Biochemist: What is the target, and where does the binder sit?

Structural biologist: It is a VRR-NUC domain-containing protein from Pseudomonadota, possibly just one domain of it. The site spans helix, strands and loops, mixing hydrophobic side chains with several arginines.

Biochemist: The target sequence is: MIEAAVEQHLVDRVKEVGGEVRKLSWPGRRGAPDRAVMLRQWGVILVELKRPGGKPEPHQVREHDRLRALGVPVEVLTTKQDVDDFIERRTA

The starting minibinder, 74 residues long, is: QSGKRKILRVAGHEIVIDNYTENPDAEARIEFKVEDGEVFEMDLSYGEAIRLAKRVAEANAGKRVPIRIRVLNQ

How are its variants judged?

Structural biologist: Every structure is predicted, and every binding outcome is computed from it, not measured. Each candidate makes one edit to the reference, the best binder so far, and is compared with it.

Biochemist: What does leucine 52 to phenylalanine do, in the binder's helix?

Structural biologist: It brings a large predicted loss. Leu52 rests against the target's Val72, whereas with phenylalanine the binder cannot be placed reliably. The ring may be too bulky, but there are no dependable contacts to confirm that.

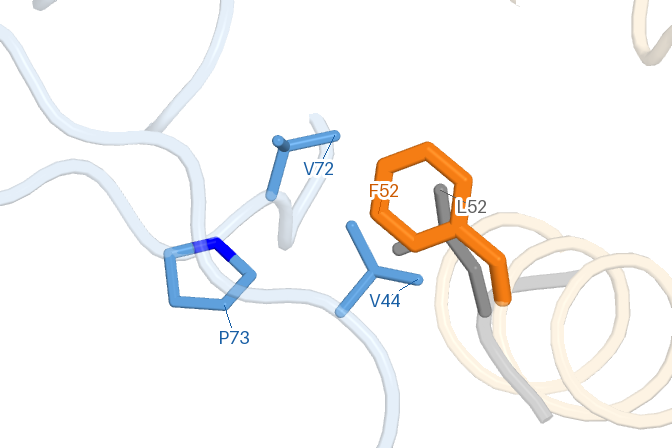
Leucine 52 to phenylalanine, with the old side chain gray, the new one orange, and target residues Val44, Val72 and Pro73 blue. Only one of the repeated predictions is pictured each time, with dashes for its possible hydrogen bonds; the text follows the consensus of the predictions, so the two can differ.

Biochemist: And serine 45 to proline, in the fourth strand?

Structural biologist: Computed binding goes up, and this becomes the reference. Serine only grazes the target's Arg22, while proline packs against both Arg22 and Met38. Its nonpolar ring probably covers that surface better than a small hydroxyl can.

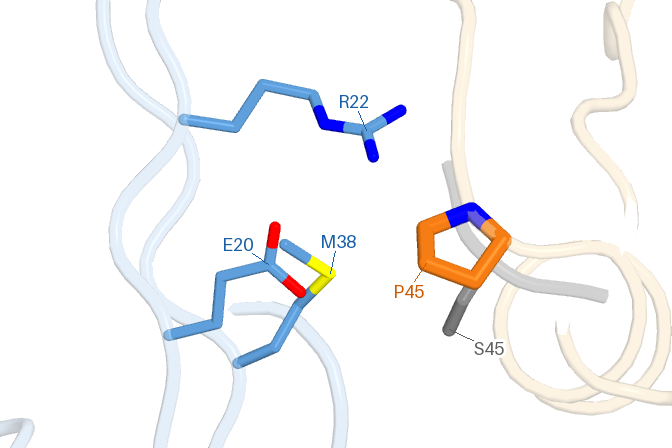
Serine 45 to proline, beside target Glu20, Arg22 and Met38.

Biochemist: What about asparagine 60 to arginine, in the helix?

Structural biologist: That candidate underperforms in silico. Both side chains touch the target's Leu70, but only asparagine hydrogen-bonds to its backbone, so the short amide seems the better fit. Packing also shifts elsewhere.

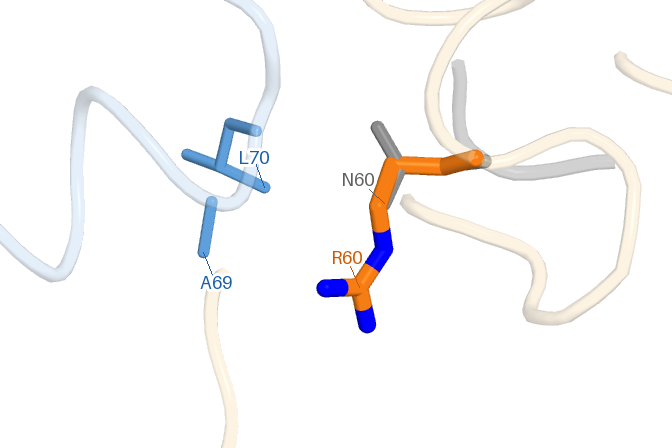
Asparagine 60 to arginine, near target Ala69 and Leu70.

Biochemist: Glutamate 48 to phenylalanine, in the same helix?

Structural biologist: It is predicted to bind far better and is carried forward. Glutamate lies against the target's Met38; phenylalanine also reaches Leu39, Arg40, Gly43 and Val44. A ring likely suits this patch because it buries nonpolar surface without the cost of desolvating a charge. The binder's Arg51 also gains a hydrogen bond to the backbone of target Gln41.

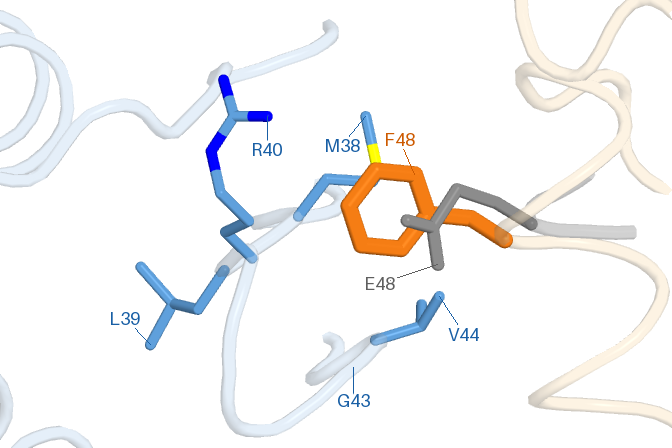
Glutamate 48 to phenylalanine, with target Met38, Leu39, Arg40, Gly43 and Val44.

Biochemist: How does glutamate 38 to glutamine fare, on the fourth strand?

Structural biologist: Computed binding is about the same, so the reference stays. Salt bridges to the target's Arg29 and Arg66 give way to a hydrogen bond with Arg66, suggesting that this charge is dispensable.

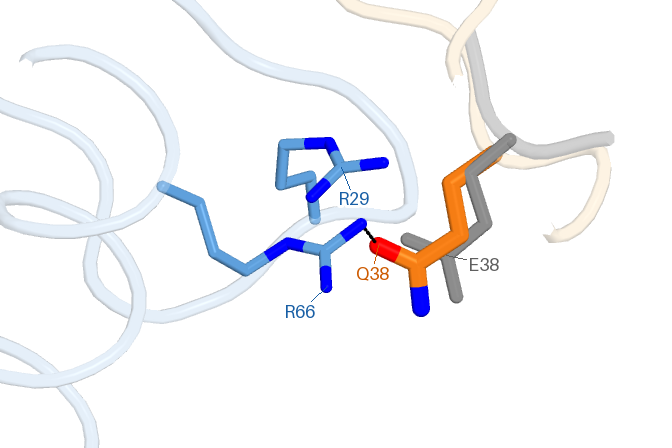
Glutamate 38 to glutamine, beside target Arg29 and Arg66.

Biochemist: And phenylalanine 40 to glutamine, further along?

Structural biologist: The edit is predicted to destabilize the complex. The ring sits among the target's Arg29, Arg66, Leu67 and Leu70, while glutamine meets Trp26 and Leu67. A polar amide probably fills this space poorly. The binder's Glu38 also loses its salt bridge to target Arg66.

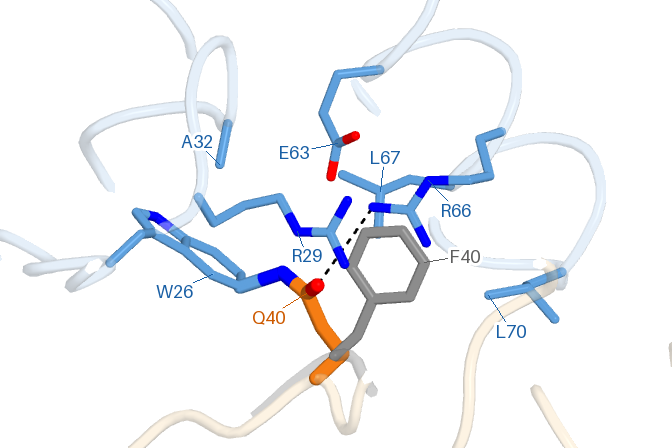
Phenylalanine 40 to glutamine, among target Trp26, Arg29, Arg66, Leu67 and Leu70.

Biochemist: Glutamate 27 to aspartate, in the third strand?

Structural biologist: The prediction hardly moves. The shorter acid still pairs with the target's Arg22, so either length appears to serve. The reference keeps glutamate.

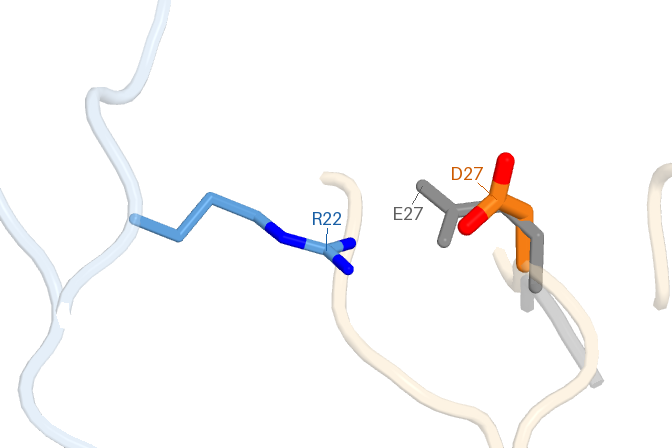
Glutamate 27 to aspartate, next to target Arg22.

Biochemist: What happens with arginine 55 to phenylalanine, in the helix?

Structural biologist: Computed binding goes down sharply. Either residue contacts the target's Trp42, Gly71 and Pro73. The binder's Arg51 loses its bond to target Gln41, but the contacts do not really explain so large a drop.

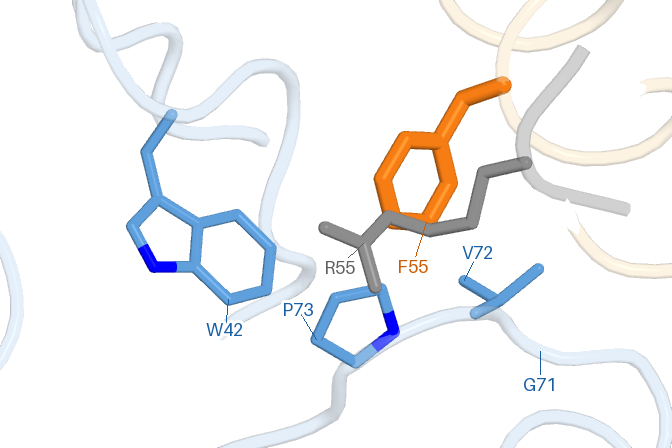
Arginine 55 to phenylalanine, with target Trp42, Gly71, Val72 and Pro73.

Biochemist: And phenylalanine 48 to isoleucine?

Structural biologist: That is a predicted loss. Isoleucine keeps the target's Met38, Gly43 and Val44 but misses Leu39 and Arg40. Being hydrophobic is apparently not enough to match the ring's reach.

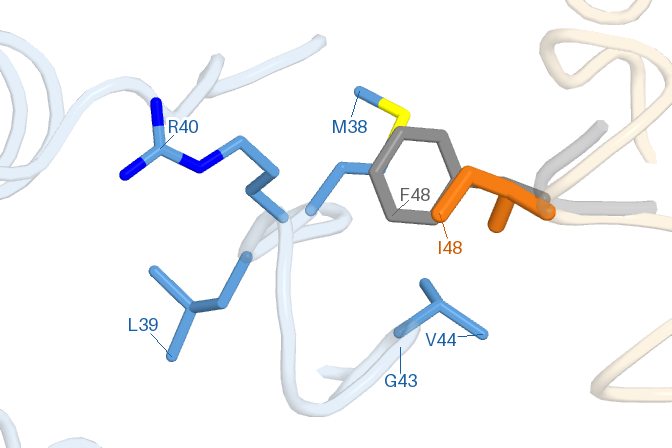
Phenylalanine 48 to isoleucine, with target Met38, Leu39, Arg40, Gly43 and Val44.

Biochemist: Phenylalanine 48 to valine?

Structural biologist: It is predicted to bind far worse. Valine retains only the target's Met38 and Val44. From phenylalanine to isoleucine to valine, the outcome seems to track how much of the patch is covered.

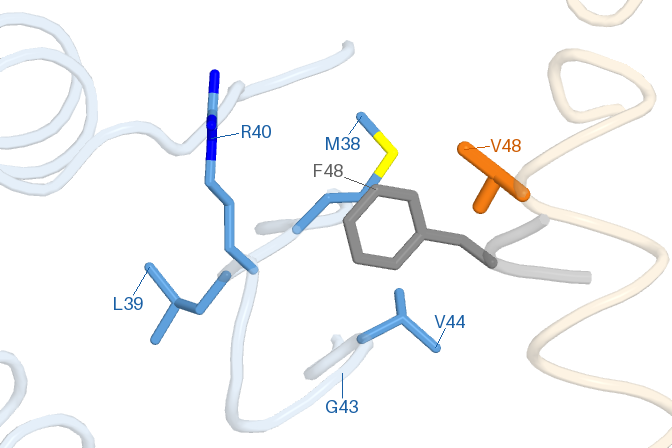
Phenylalanine 48 to valine, with target Met38, Leu39, Arg40, Gly43 and Val44.

Biochemist: What about phenylalanine 40 to alanine?

Structural biologist: This candidate underperforms in silico. The methyl group merely brushes the target's Trp26, Arg29 and Leu67, and the ring's contacts with Arg66 and Leu70 vanish. Together with glutamine, this points to a need for nonpolar bulk.

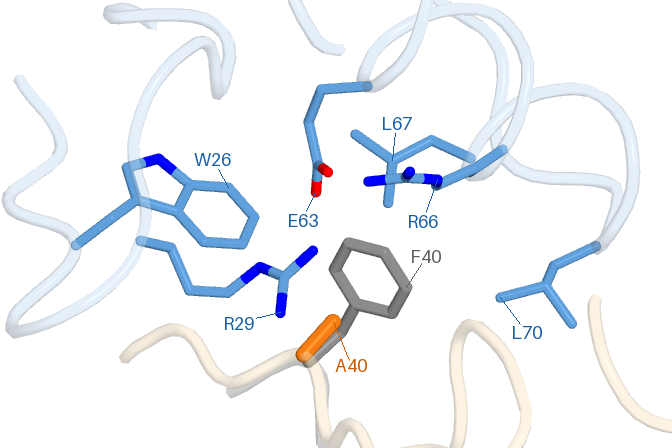
Phenylalanine 40 to alanine, among target Trp26, Arg29, Arg66, Leu67 and Leu70.

Biochemist: And next door, valine 39 to threonine?

Structural biologist: Predicted binding holds roughly steady, and valine stays. This position hydrogen-bonds to the target's Arg29 through its backbone, which threonine does too.

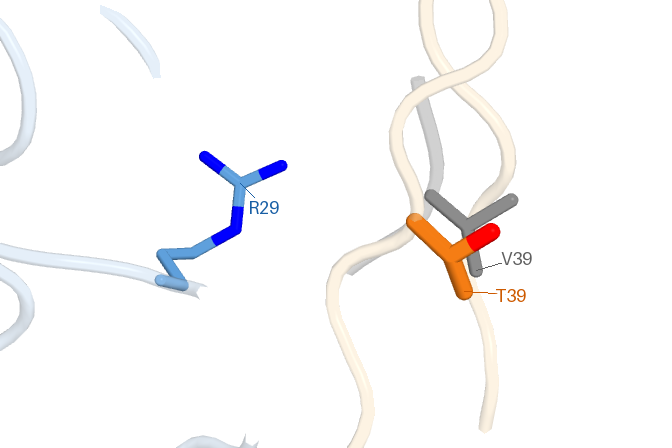
Valine 39 to threonine, beside target Arg29.

Biochemist: Isoleucine 7 to threonine, in the first strand?

Structural biologist: It comes out about level in silico and is not kept. Neither residue makes lasting contact with the target, which probably explains the indifference.

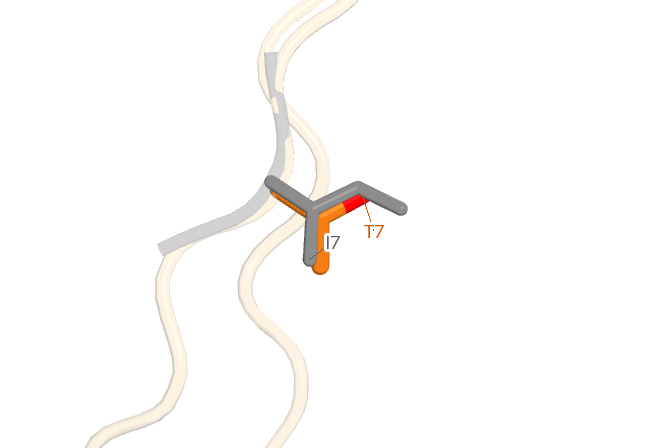
Isoleucine 7 to threonine, with no target residue near enough to draw.

Biochemist: How about arginine 51 to lysine, in the helix?

Structural biologist: There is little predicted change, so arginine remains. It hydrogen-bonds to the backbone of the target's Arg40 and Gln41, whereas lysine only skims those residues and Gly43. Those bonds appear to contribute little.

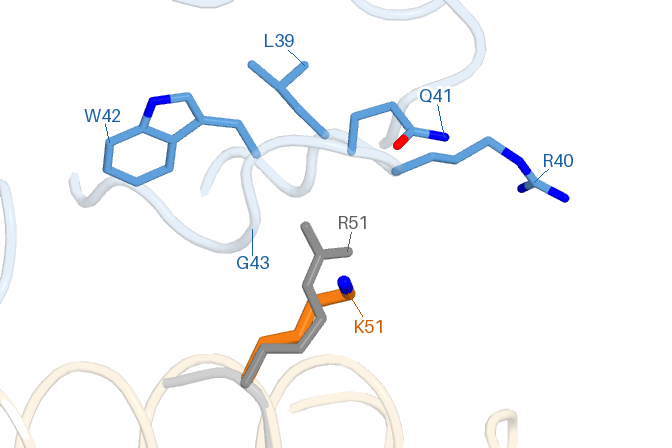
Arginine 51 to lysine, along target Leu39 through Gly43.

Biochemist: And valine 34 to aspartate, in the third strand?

Structural biologist: It is predicted to stabilize the complex and joins the reference. Aspartate keeps valine's contact with the target's Leu70 and adds a salt bridge to Arg66, which binder Glu38 gives up. Meanwhile, binder Phe32 settles against target Leu67, Leu70 and Val72. The new pairing, the added packing or both could account for the gain.

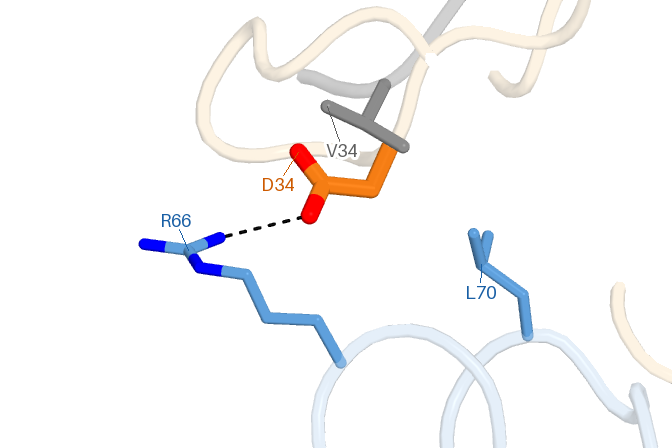
Valine 34 to aspartate, beside target Arg66 and Leu70.

Biochemist: What does arginine 51 to proline do?

Structural biologist: Computed binding goes down. The bond to the backbone of target Arg40 disappears, and binder Leu44 and Leu52 both lose touch with target Val44. Since lysine is tolerated without that bond, the likelier cause is proline distorting the helix.

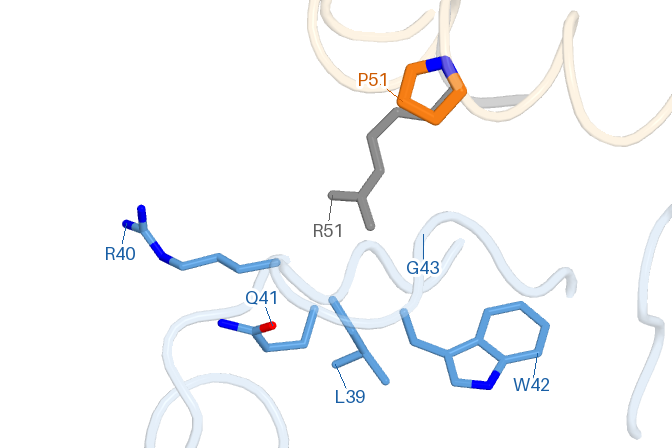
Arginine 51 to proline, along target Leu39 through Gly43.

Biochemist: Leucine 44 to tyrosine, in the fourth strand?

Structural biologist: The predicted loss is large. Tyrosine keeps leucine's contact with target Val44 and adds Leu24 and Ala36. However, binder Met42 parts from target Leu46, binder Leu52 parts from target Val44, and binder Asp43 loses its backbone hydrogen bond to target Arg22. The larger ring may wedge the surfaces apart.

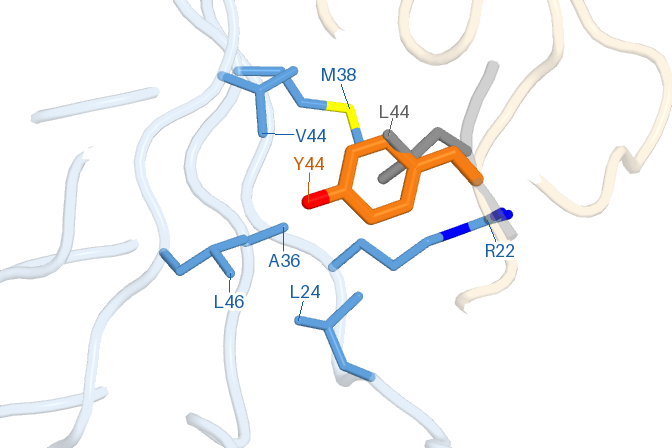
Leucine 44 to tyrosine, among target Arg22, Leu24, Ala36, Val44 and Leu46.

Biochemist: And aspartate 43 to tyrosine?

Structural biologist: Computed binding is essentially unchanged, and aspartate stays. Both residues bond to the target's Arg22 through their own backbone, so the side chain seems to matter little.

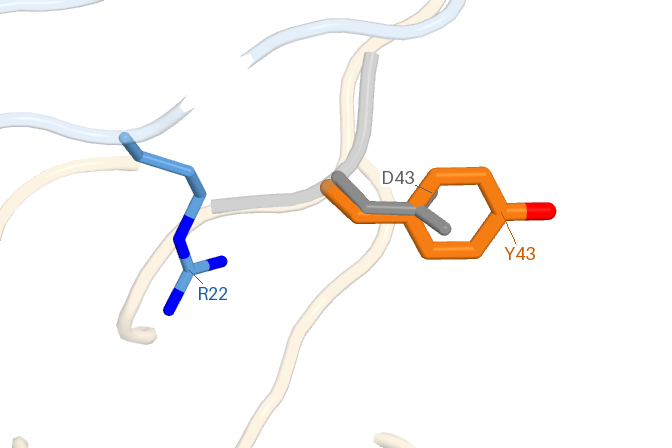
Aspartate 43 to tyrosine, next to target Arg22.

Biochemist: What about arginine 55 to leucine?

Structural biologist: It is predicted to bind worse. Arginine lies against the target's Trp42 and Pro73, while leucine scarcely reaches Gly71 and Pro73. As phenylalanine also loses, arginine's length, flexibility or charge may matter here.

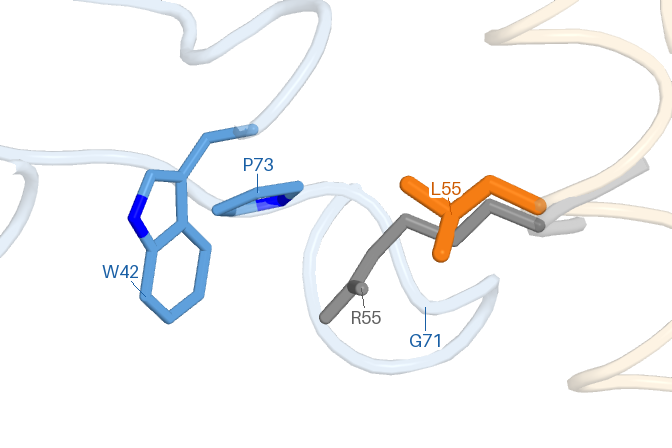
Arginine 55 to leucine, with target Trp42, Gly71 and Pro73.

Biochemist: Which design comes out best overall?

Structural biologist: The one combining serine 45 to proline, glutamate 48 to phenylalanine and valine 34 to aspartate. It is predicted to bind far better than the start, with a confidently modelled interface.

Its sequence is: QSGKRKILRVAGHEIVIDNYTENPDAEARIEFKDEDGEVFEMDLPYGFAIRLAKRVAEANAGKRVPIRIRVLNQ

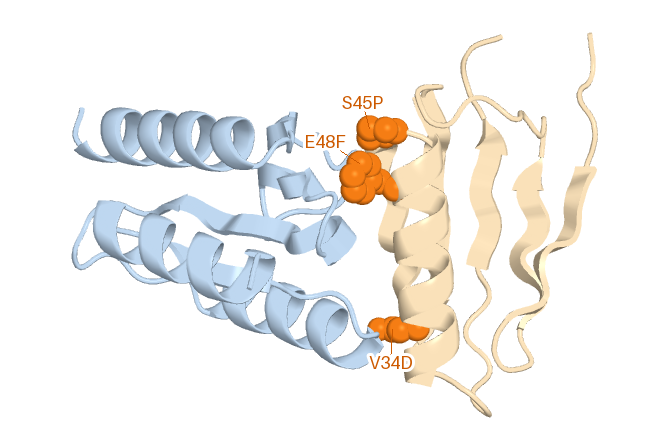
The whole final complex, with the target pale blue, the binder pale orange and side chains that differ from the start as orange spheres.

Biochemist: So what does this target want from a binder?

Structural biologist: The predictions favor well-fitted nonpolar packing bordered by acids. On the binder, that means aromatic rings at 48, covering the patch around target Met38 and Val44, and at 40, against target Leu67 and Leu70. They also favor proline at 45, leucines at 44 and 52, arginine at 55 and asparagine at 60. Aspartate at 34 pairs with target Arg66, and either acid at 27 with target Arg22. Binder positions 39 and 43 bond through their backbones and tolerate the substitutions tried.

The predictions argue against shrinking either ring, putting aromatics at 44, 52 or 55, or placing proline in the helix at 51. Extra bulk seems to help only where it fits without displacing neighboring contacts.